# A minibinder against an Xre/MbcA/ParS-like antitoxin

The target was the antitoxin Xre/MbcA/ParS-like toxin-binding domain-containing protein from Burkholderiaceae.

Target sequence: MAKAHDSGKTPLSAQDEVPAEVMEALVALVQRMVAESGDPIGFDARQWLNRWLRGPVPALGGRLPVEFLHTPDGVVQITRILAGMQTGAYQ

Starting binder: MSVEELIEAIEDLLIELEKLLDKYAGYSDRIQELDTLYPRILMKYGRVKKRYRKGILPEEETLEKLEEVYKELQEIYEEIKEIEEEAR

Here is the predicted structure of the unmutated complex.
């Protein structure tokens, strides 16, 4: 029985895991976008993604990006949101 | 304030922001929105620094753009601190 309101719980279930190939692709994308501008002190693309993928996003109807990463269409959707950050356009 | 002094101030603030964003990861829709904006500001900051160091961007324009970056980061910091106070 999963309780969504348990704020202190660290997700350990397989449903909260990002497939390894998907995670590496997303990290590479974010790292490339930030590195094109120089590497700001203290920014770690993997660390940022670990937290961002697990927070609610209004463009996803308040759902978590991690929920979308188990299908090809969902991966495309998340990738578009991330890539849109570089152009200054909100997606 | 010199370009170098402003860069130092910005980078000190970035260290604090990384701690706060990690601490409050996923806490609310607003934290997530701020964390989504955060790397966009970092990309802007990096572009300004890079162009200044290459000699493409004049000092006065560099200061203006860095002041915008600093203000944007301070606004995120202040919003997170307000959320932190409400969470008590």
């Amino acid at each position: 029985m999963a309780k969504a309101h348990d704020s202190g719980k660290t997700p350990l279930s397989a449903q909260d895991e990002v497939p390894a190939e998907v995670m590496e692709a997303l990290v590479a994308l974010v790292q490339r976008m930030v590195a094109e501008s120089g590497d700001p002190i203290g920014f770690d693309a993997r660390q940022w993604l670990n937290r961002w993928l697990r927070g609610p996003v209004p463009a996803l109807g308040g759902r978590l990006p991690v929920e979308f990463l188990h299908t090809p269409d969902g991966v495309v959707q998340i990738t578009r949101i991330l890539a849109g950050m570089q152009t200054g356009a909100y997606q | 304030m010199s370009v170098e002094e402003l860069i130092e101030a910005i980078e000190d603030l970035l260290i604090e922001l990384e701690k706060l964003l990690d601490k409050y990861a996923g806490y609310s829709d607003r934290i997530q929105e701020l964390d989504t904006l955060y790397p966009r500001i970092l990309m802007k900051y990096g572009r300004v620094k890079k162009r200044y160091r290459k000699g493409i961007l004049p000092e006065e324009e560099t200061l203006e753009k860095l002041e915008e970056v600093y203000k944007e980061l301070q606004e995120i910091y202040e919003e997170i601190k307000e959320i932190e106070e409400e969470a008590r």

Nothing was tested in the laboratory: every structure and every change in binding was a model's prediction.

## The binder's second helix and its neighbours

Variant 1 introduced p.Gln32Tyr, p.Met43Val and p.Tyr45Phe into helix 2 of the starting binder, the initial reference. Gln32 had hydrogen-bonded to the backbone of target Trp52 and Gly55, Met43 had rested on target Met33, Val34, Met85 and Gln86, and Tyr45 had lacked a lasting contact. Where these mutations were made, predicted affinity fell. Val43 no longer reached either target methionine, and binder Thr36 lost its hydrogen bond to target Trp52. Either loss may have mattered.

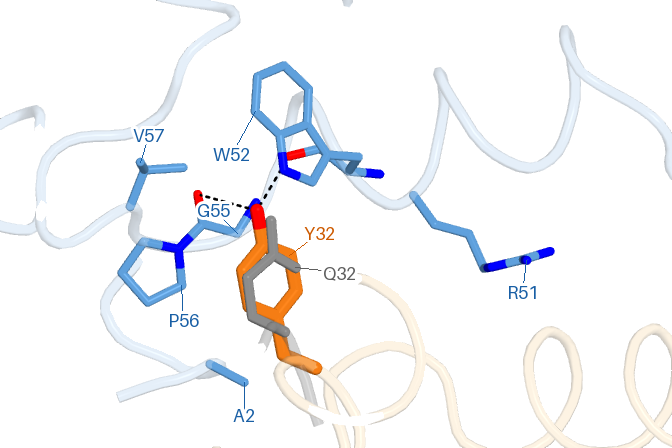
Mutation p.Gln32Tyr near target Trp52, Gly55 and Pro56, with the old side chain gray, the new one orange and target residues blue. Only one of the repeated predictions is pictured each time, with dashes for its possible hydrogen bonds; the text counts only contacts that most of the models share.

Variant 2 combined p.Leu14Tyr in helix 1, p.Ala25Asp in the following loop and p.Gly46Gln in helix 2. Leu14 had grazed target Pro40 and Ile41, Ala25 had leaned on target Arg51, and Gly46 had brushed target Ser37. Engineered into the reference, the mutations greatly loosened predicted binding. Tyr14 and Gln46 both gained contacts with the target loop around Ile41, so the contacts did not readily explain the drop.

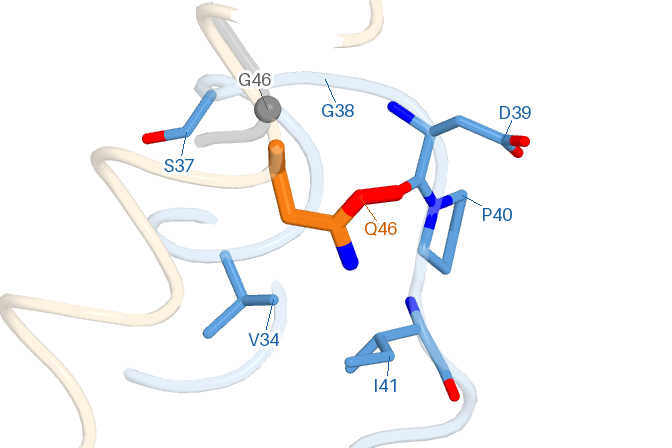
Mutation p.Gly46Gln beside target Ser37 through Ile41.

Variant 3 carried p.Ala25Glu, p.Arg40Ala and p.Gly46Ala. Arg40 had lain against target Met85 and Gly88, with Ala25 by target Arg51 and Gly46 near target Ser37. The set yielded a much looser binder in the model. Ala40 scarcely reached the target and binder Gln32 lost its bond to target Gly55, suggesting a less securely seated helix.

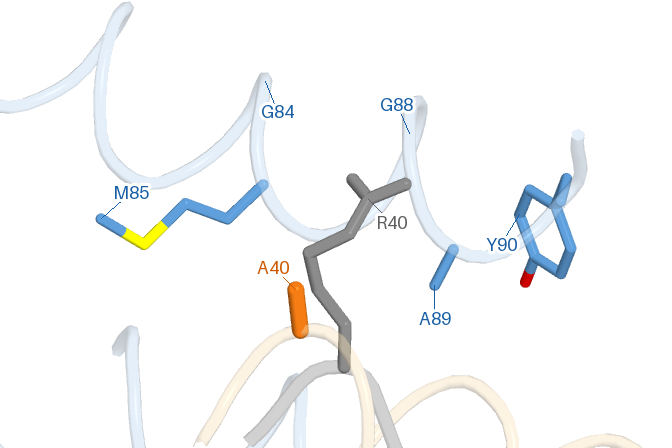
Mutation p.Arg40Ala with target Met85, Gly88 and Ala89.

Variant 4 made p.Asp29Tyr, p.Thr36Ile and p.Tyr38Leu. Asp29 had skimmed target Pro56, Thr36 had hydrogen-bonded to target Trp52, and Tyr38 had met target Phe43. Predicted affinity was compromised. Tyr29 and Ile36 gained packing, but isoleucine had no hydroxyl for the hydrogen bond and Leu38 made no lasting contact. Those losses perhaps outweighed the gains.

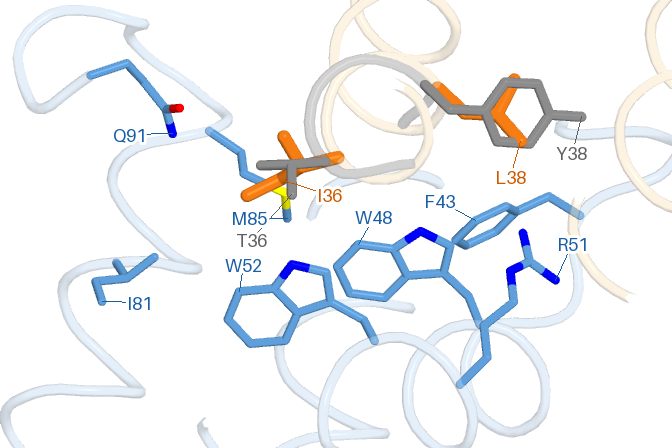
Mutations p.Thr36Ile and p.Tyr38Leu with target Phe43, Trp48, Trp52 and Met85.

## Around binder Asp35 and Thr36

Variant 5 joined p.Asp29Gly, p.Asp35Ser and p.Leu37Phe. Asp35 had hydrogen-bonded to target Trp48 and formed a salt bridge with target Arg51, whereas Asp29 and Leu37 had made little or no contact. For this combination, computed binding got far worse. Ser35 kept the hydrogen bonds but, being short and neutral, lost target Arg51, a plausible cause.

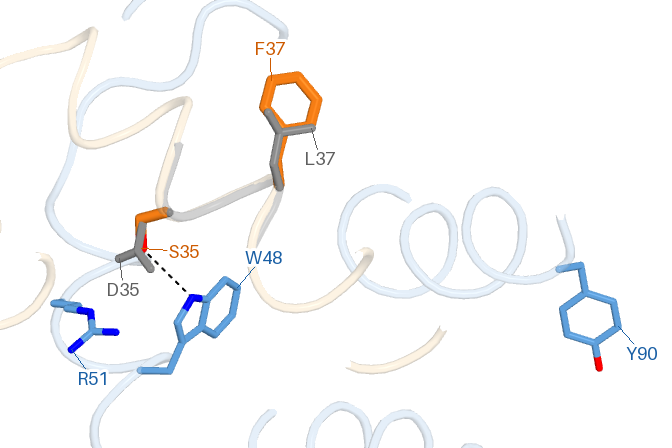
Mutations p.Asp35Ser and p.Leu37Phe with target Trp48, Arg51 and Tyr90.

Variant 6 paired p.Leu14Arg with p.Thr36Ile, replacing a residue that had grazed target Ile41 and the hydrogen-bond partner of target Trp52. Modelled binding deteriorated sharply versus the reference. Arg14 bonded to the backbone of target Ile41, and Ile36 met target Trp48, Trp52 and Met85. Again, nonpolar contact seemed a poor substitute for the threonine hydroxyl, although neither mutation was tested alone.

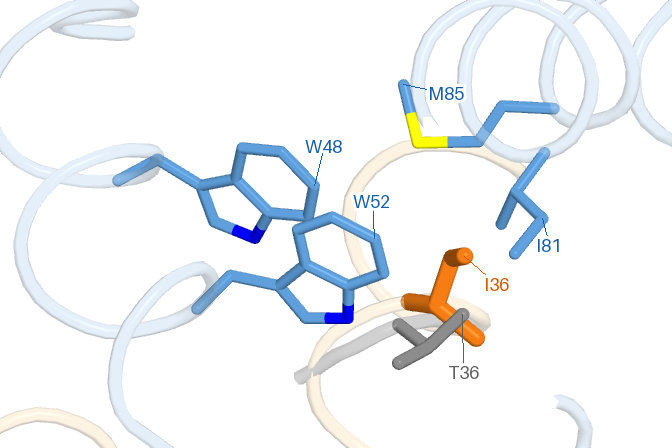
Mutation p.Thr36Ile among target Trp48, Trp52 and Met85.

Variant 7 comprised p.Gly26Leu, p.Thr36Ile and p.Met43Trp. Loop residue Gly26 had lacked a stable partner, Thr36 had bonded to target Trp52, and Met43 had touched target Met33 and Met85. With these changes, predicted affinity plunged. The model could not place the binder reliably, so crowding by the bulky tryptophan remained a guess.

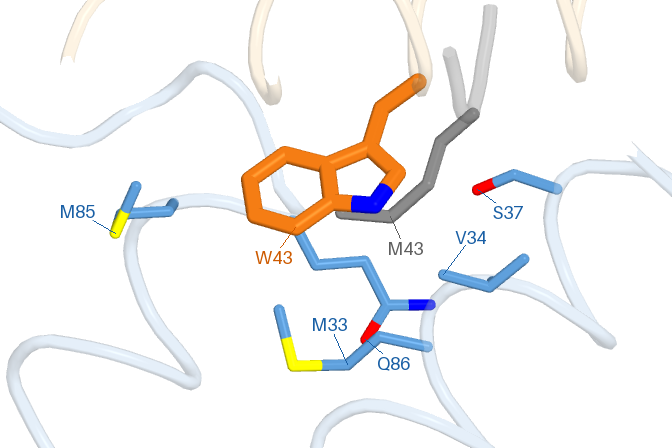
Mutation p.Met43Trp with target Met33, Val34, Met85 and Gln86.

Variant 8 applied p.Thr36Gln, p.Pro39Gln and p.Arg40Phe. Pro39 had sat against target Trp48 and Met85, between Thr36 on target Trp52 and Arg40 on target Met85 and Gly88. The mutations severely loosened computed binding. No dependable arrangement emerged, though polar Gln39 may have suited that nonpolar surface poorly.

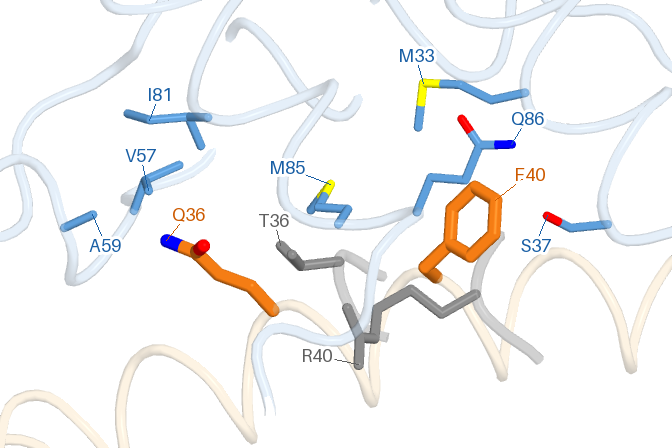
Mutations p.Arg40Phe and p.Thr36Gln with target Val57, Ile81 and Met85.

Variant 9 used p.Asp35Leu and p.Arg40Leu, at residues that had engaged target Trp48 and Arg51, and target Met85 and Gly88, respectively. The pair yielded a binder predicted to be far weaker. Leu35 still touched target Arg51 but could not pair with its charge, and binder Glu18 lost its own salt bridge there. Leu40 retained only target Met85. The missing charge pairing probably contributed.

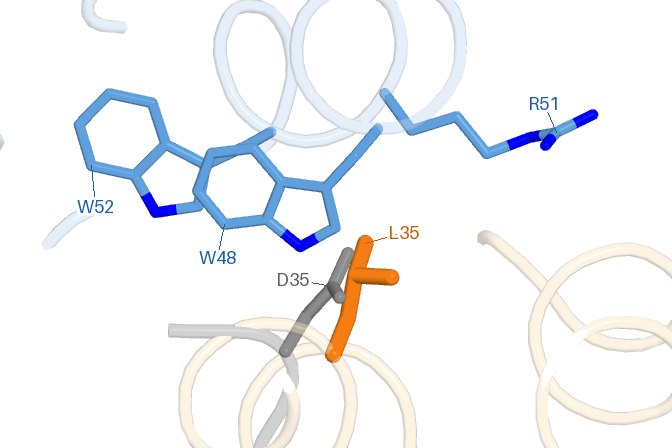
Mutation p.Asp35Leu beside target Trp48, Arg51 and Trp52.

Variant 10 brought together p.Asp22Asn, p.Asp35Gly and p.Arg47Met. Both aspartates had formed salt bridges with target Arg51, while binder Arg47 had had no regular partner. Expected affinity was badly compromised. The binder's position was uncertain, but removing both acids plausibly deprived it of an anchor.

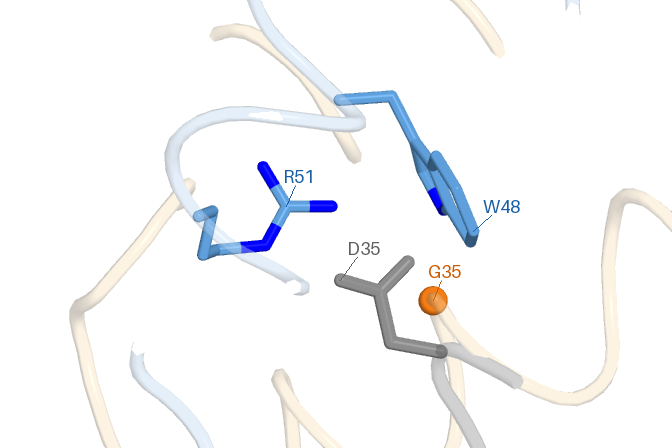
Mutation p.Asp35Gly with target Trp48 and Arg51.

Variant 11 contained p.Asp35Tyr, p.Tyr45Trp and p.Gly46Gln. Of the original residues, only Asp35 had made substantial contact, with target Trp48 and Arg51. Predicted binding deteriorated steeply, and no trustworthy complex was obtained. Every replacement of Asp35 had accompanied a large loss, implicating its carboxylate without isolating it.

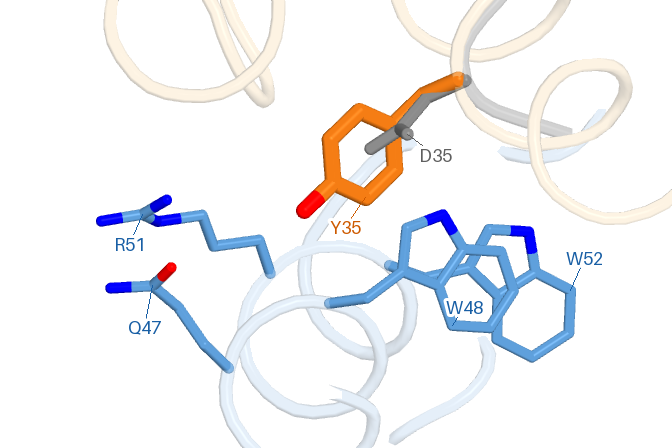
Mutation p.Asp35Tyr near target Gln47, Trp48 and Arg51.

## Binder Gln32 and the middle of helix 2

Variant 12 introduced p.Gln32Asn, p.Leu37Met and p.Arg40Met. Gln32 had bonded to target Trp52 and Gly55, Arg40 had covered target Met85 and Gly88, and Leu37 had lacked a partner. Here, modelled binding got worse. Met40 preserved the packing, but Asn32 bonded to the backbone of target Pro56 instead. The shorter amide probably could not reach the original sites.

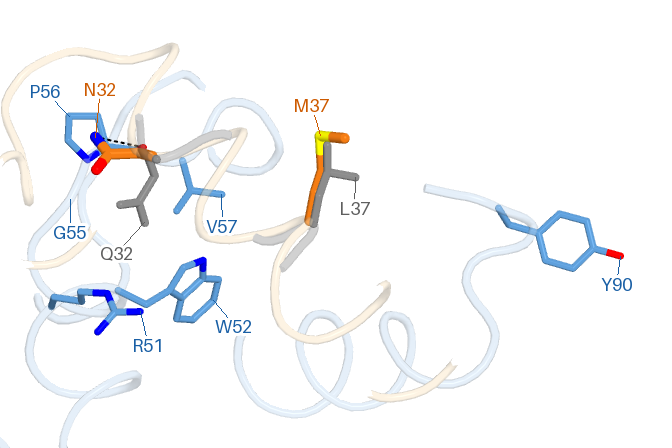
Mutations p.Gln32Asn and p.Leu37Met with target Trp52, Gly55, Pro56 and Tyr90.

Variant 13 coupled p.Gln32His, at that same backbone-binding residue, with p.Pro39Ser, at the contact with target Trp48 and Met85. Where both were made, predicted affinity dropped heavily. Without a reliable placement, contacts offered no explanation. The starting binder was still the reference.

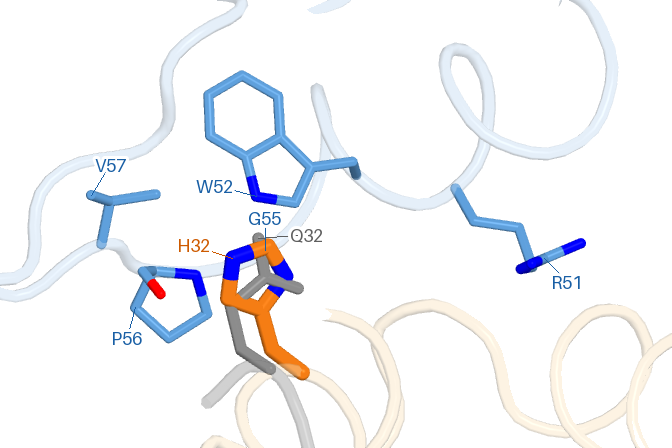
Mutation p.Gln32His near target Trp52, Gly55 and Pro56.

Variant 14 combined p.Pro39Leu, p.Arg40Met and p.Met43Ile, at residues that had all touched target Met85. Built into the reference, they tightened predicted binding and were carried forward. Leu39 reached target Val30, Val34, Phe43 and Trp48, Met40 kept target Met85 and Gly88, and Ile43 met target Met33, Val34, Gln86 and Ala89. Fuller hydrophobic packing probably helped, as might removing a proline, which cannot donate a helical backbone hydrogen bond. No single mutation could be credited.

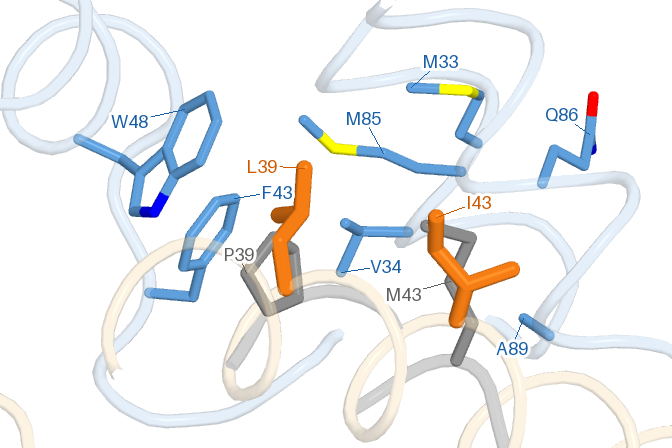
Mutations p.Met43Ile and p.Pro39Leu among target Met33, Val34, Phe43, Trp48 and Ala89.

## The target loop from Asp39 to Phe43

Variant 15 added p.Glu18Asn, p.Leu42Phe and p.Lys44Arg. Glu18 had formed a salt bridge with target Arg51, Leu42 had rested on target Phe43, and Lys44 had brushed target Ala89. Together they yielded a tighter binder in the model, which became the reference. Asn18 hydrogen-bonded to target Gln47 and Arg51, Phe42 spread across target Val34, Pro40, Ile41 and Phe43, and Arg44 lay against target Ala89 and Tyr90. The broader packing may have outweighed losing the salt bridge and binder Asp22's contact with target Gln47.

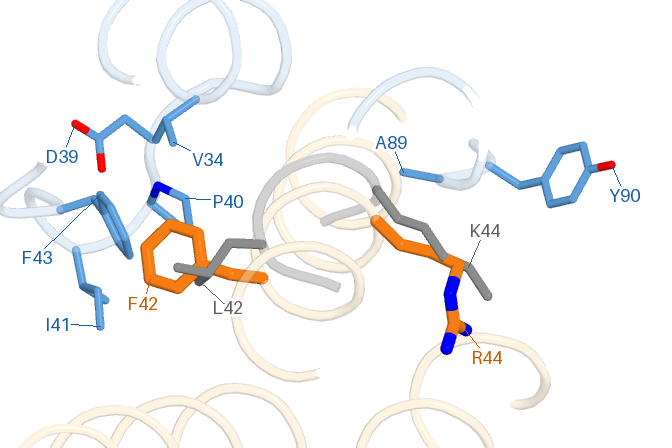
Mutations p.Leu42Phe and p.Lys44Arg with target Pro40, Ile41, Phe43, Ala89 and Tyr90.

Variant 16 made p.Asp29Glu and p.Phe42Tyr. Asp29 had by then settled against target Pro56, and Phe42 against target Val34 and the loop. Predicted affinity improved, and both mutations were kept. The longer Glu29 also reached target Pro58. Tyr42 retained the ring's packing and added hydrogen bonds to target Asp39 and the backbone of target Ile41 and Phe43. Its hydroxyl likely suited the loop's polar groups, though Glu29 may have shared the credit.

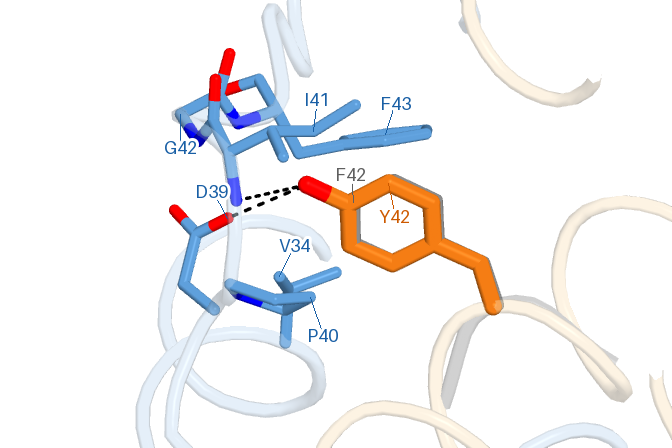
Mutation p.Phe42Tyr beside target Val34 and Asp39 through Phe43.

Variant 17 carried p.Asn18Met, p.Tyr42Leu and p.Lys49Arg. Asn18 had bonded to target Gln47 and Arg51, Tyr42 had bonded to the loop, and Lys49 had grazed target Pro40. Computed binding deteriorated versus the reference, which was retained. Arg49 gained packing against target Pro40, but Met18 and Leu42 made none of the former hydrogen bonds, and Leu42 missed target Val34. These losses were the likely cost.

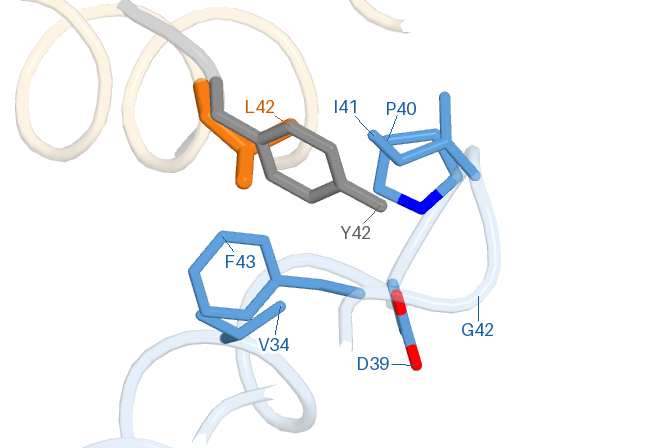
Mutation p.Tyr42Leu beside target Val34 and Asp39 through Phe43.

## The interface as a whole

Variant 16 was the best design, predicted to bind far better than the start. It carried p.Glu18Asn, p.Asp29Glu, p.Pro39Leu, p.Arg40Met, p.Leu42Tyr, p.Met43Ile and p.Lys44Arg.

Final binder: MSVEELIEAIEDLLIELNKLLDKYAGYSERIQELDTLYLMIYIRYGRVKKRYRKGILPEEETLEKLEEVYKELQEIYEEIKEIEEEAR

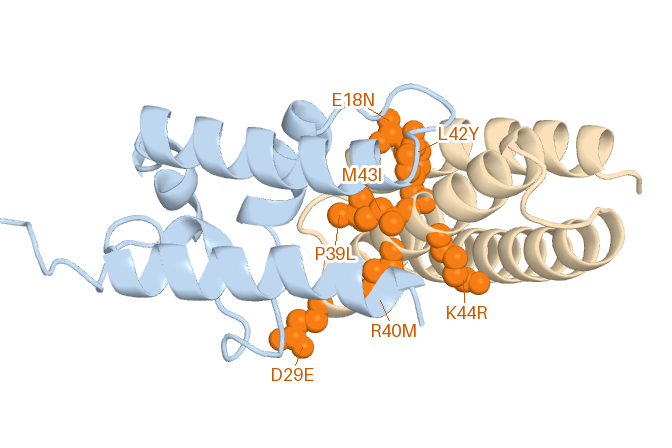
The final complex, with the target pale blue, the binder pale orange and side chains that differ from the start as orange spheres.

The predictions favored an interface carried by binder helix 2, although grouped mutations left each residue's role an inference. Its early turns called for specific polar side chains: Gln32 for the backbone of target Trp52 and Gly55, Asp35 for target Trp48 and Arg51, and Thr36 for target Trp52. From helix 1, binder Asn18 and Asp22 also engaged target Arg51.

Further along, the model preferred nonpolar Leu39, Met40 and Ile43 on the binder, facing the target surface around Val34, Trp48, Met85 and Ala89. At binder position 42 it favored tyrosine, which offered the target loop both a ring and a hydroxyl. The predictions argued against removing the binder's charge at 35 or hydroxyl at 36, replacing its Gln32, placing polar residues at 39, truncating 40 to alanine, or using valine or tryptophan at 43.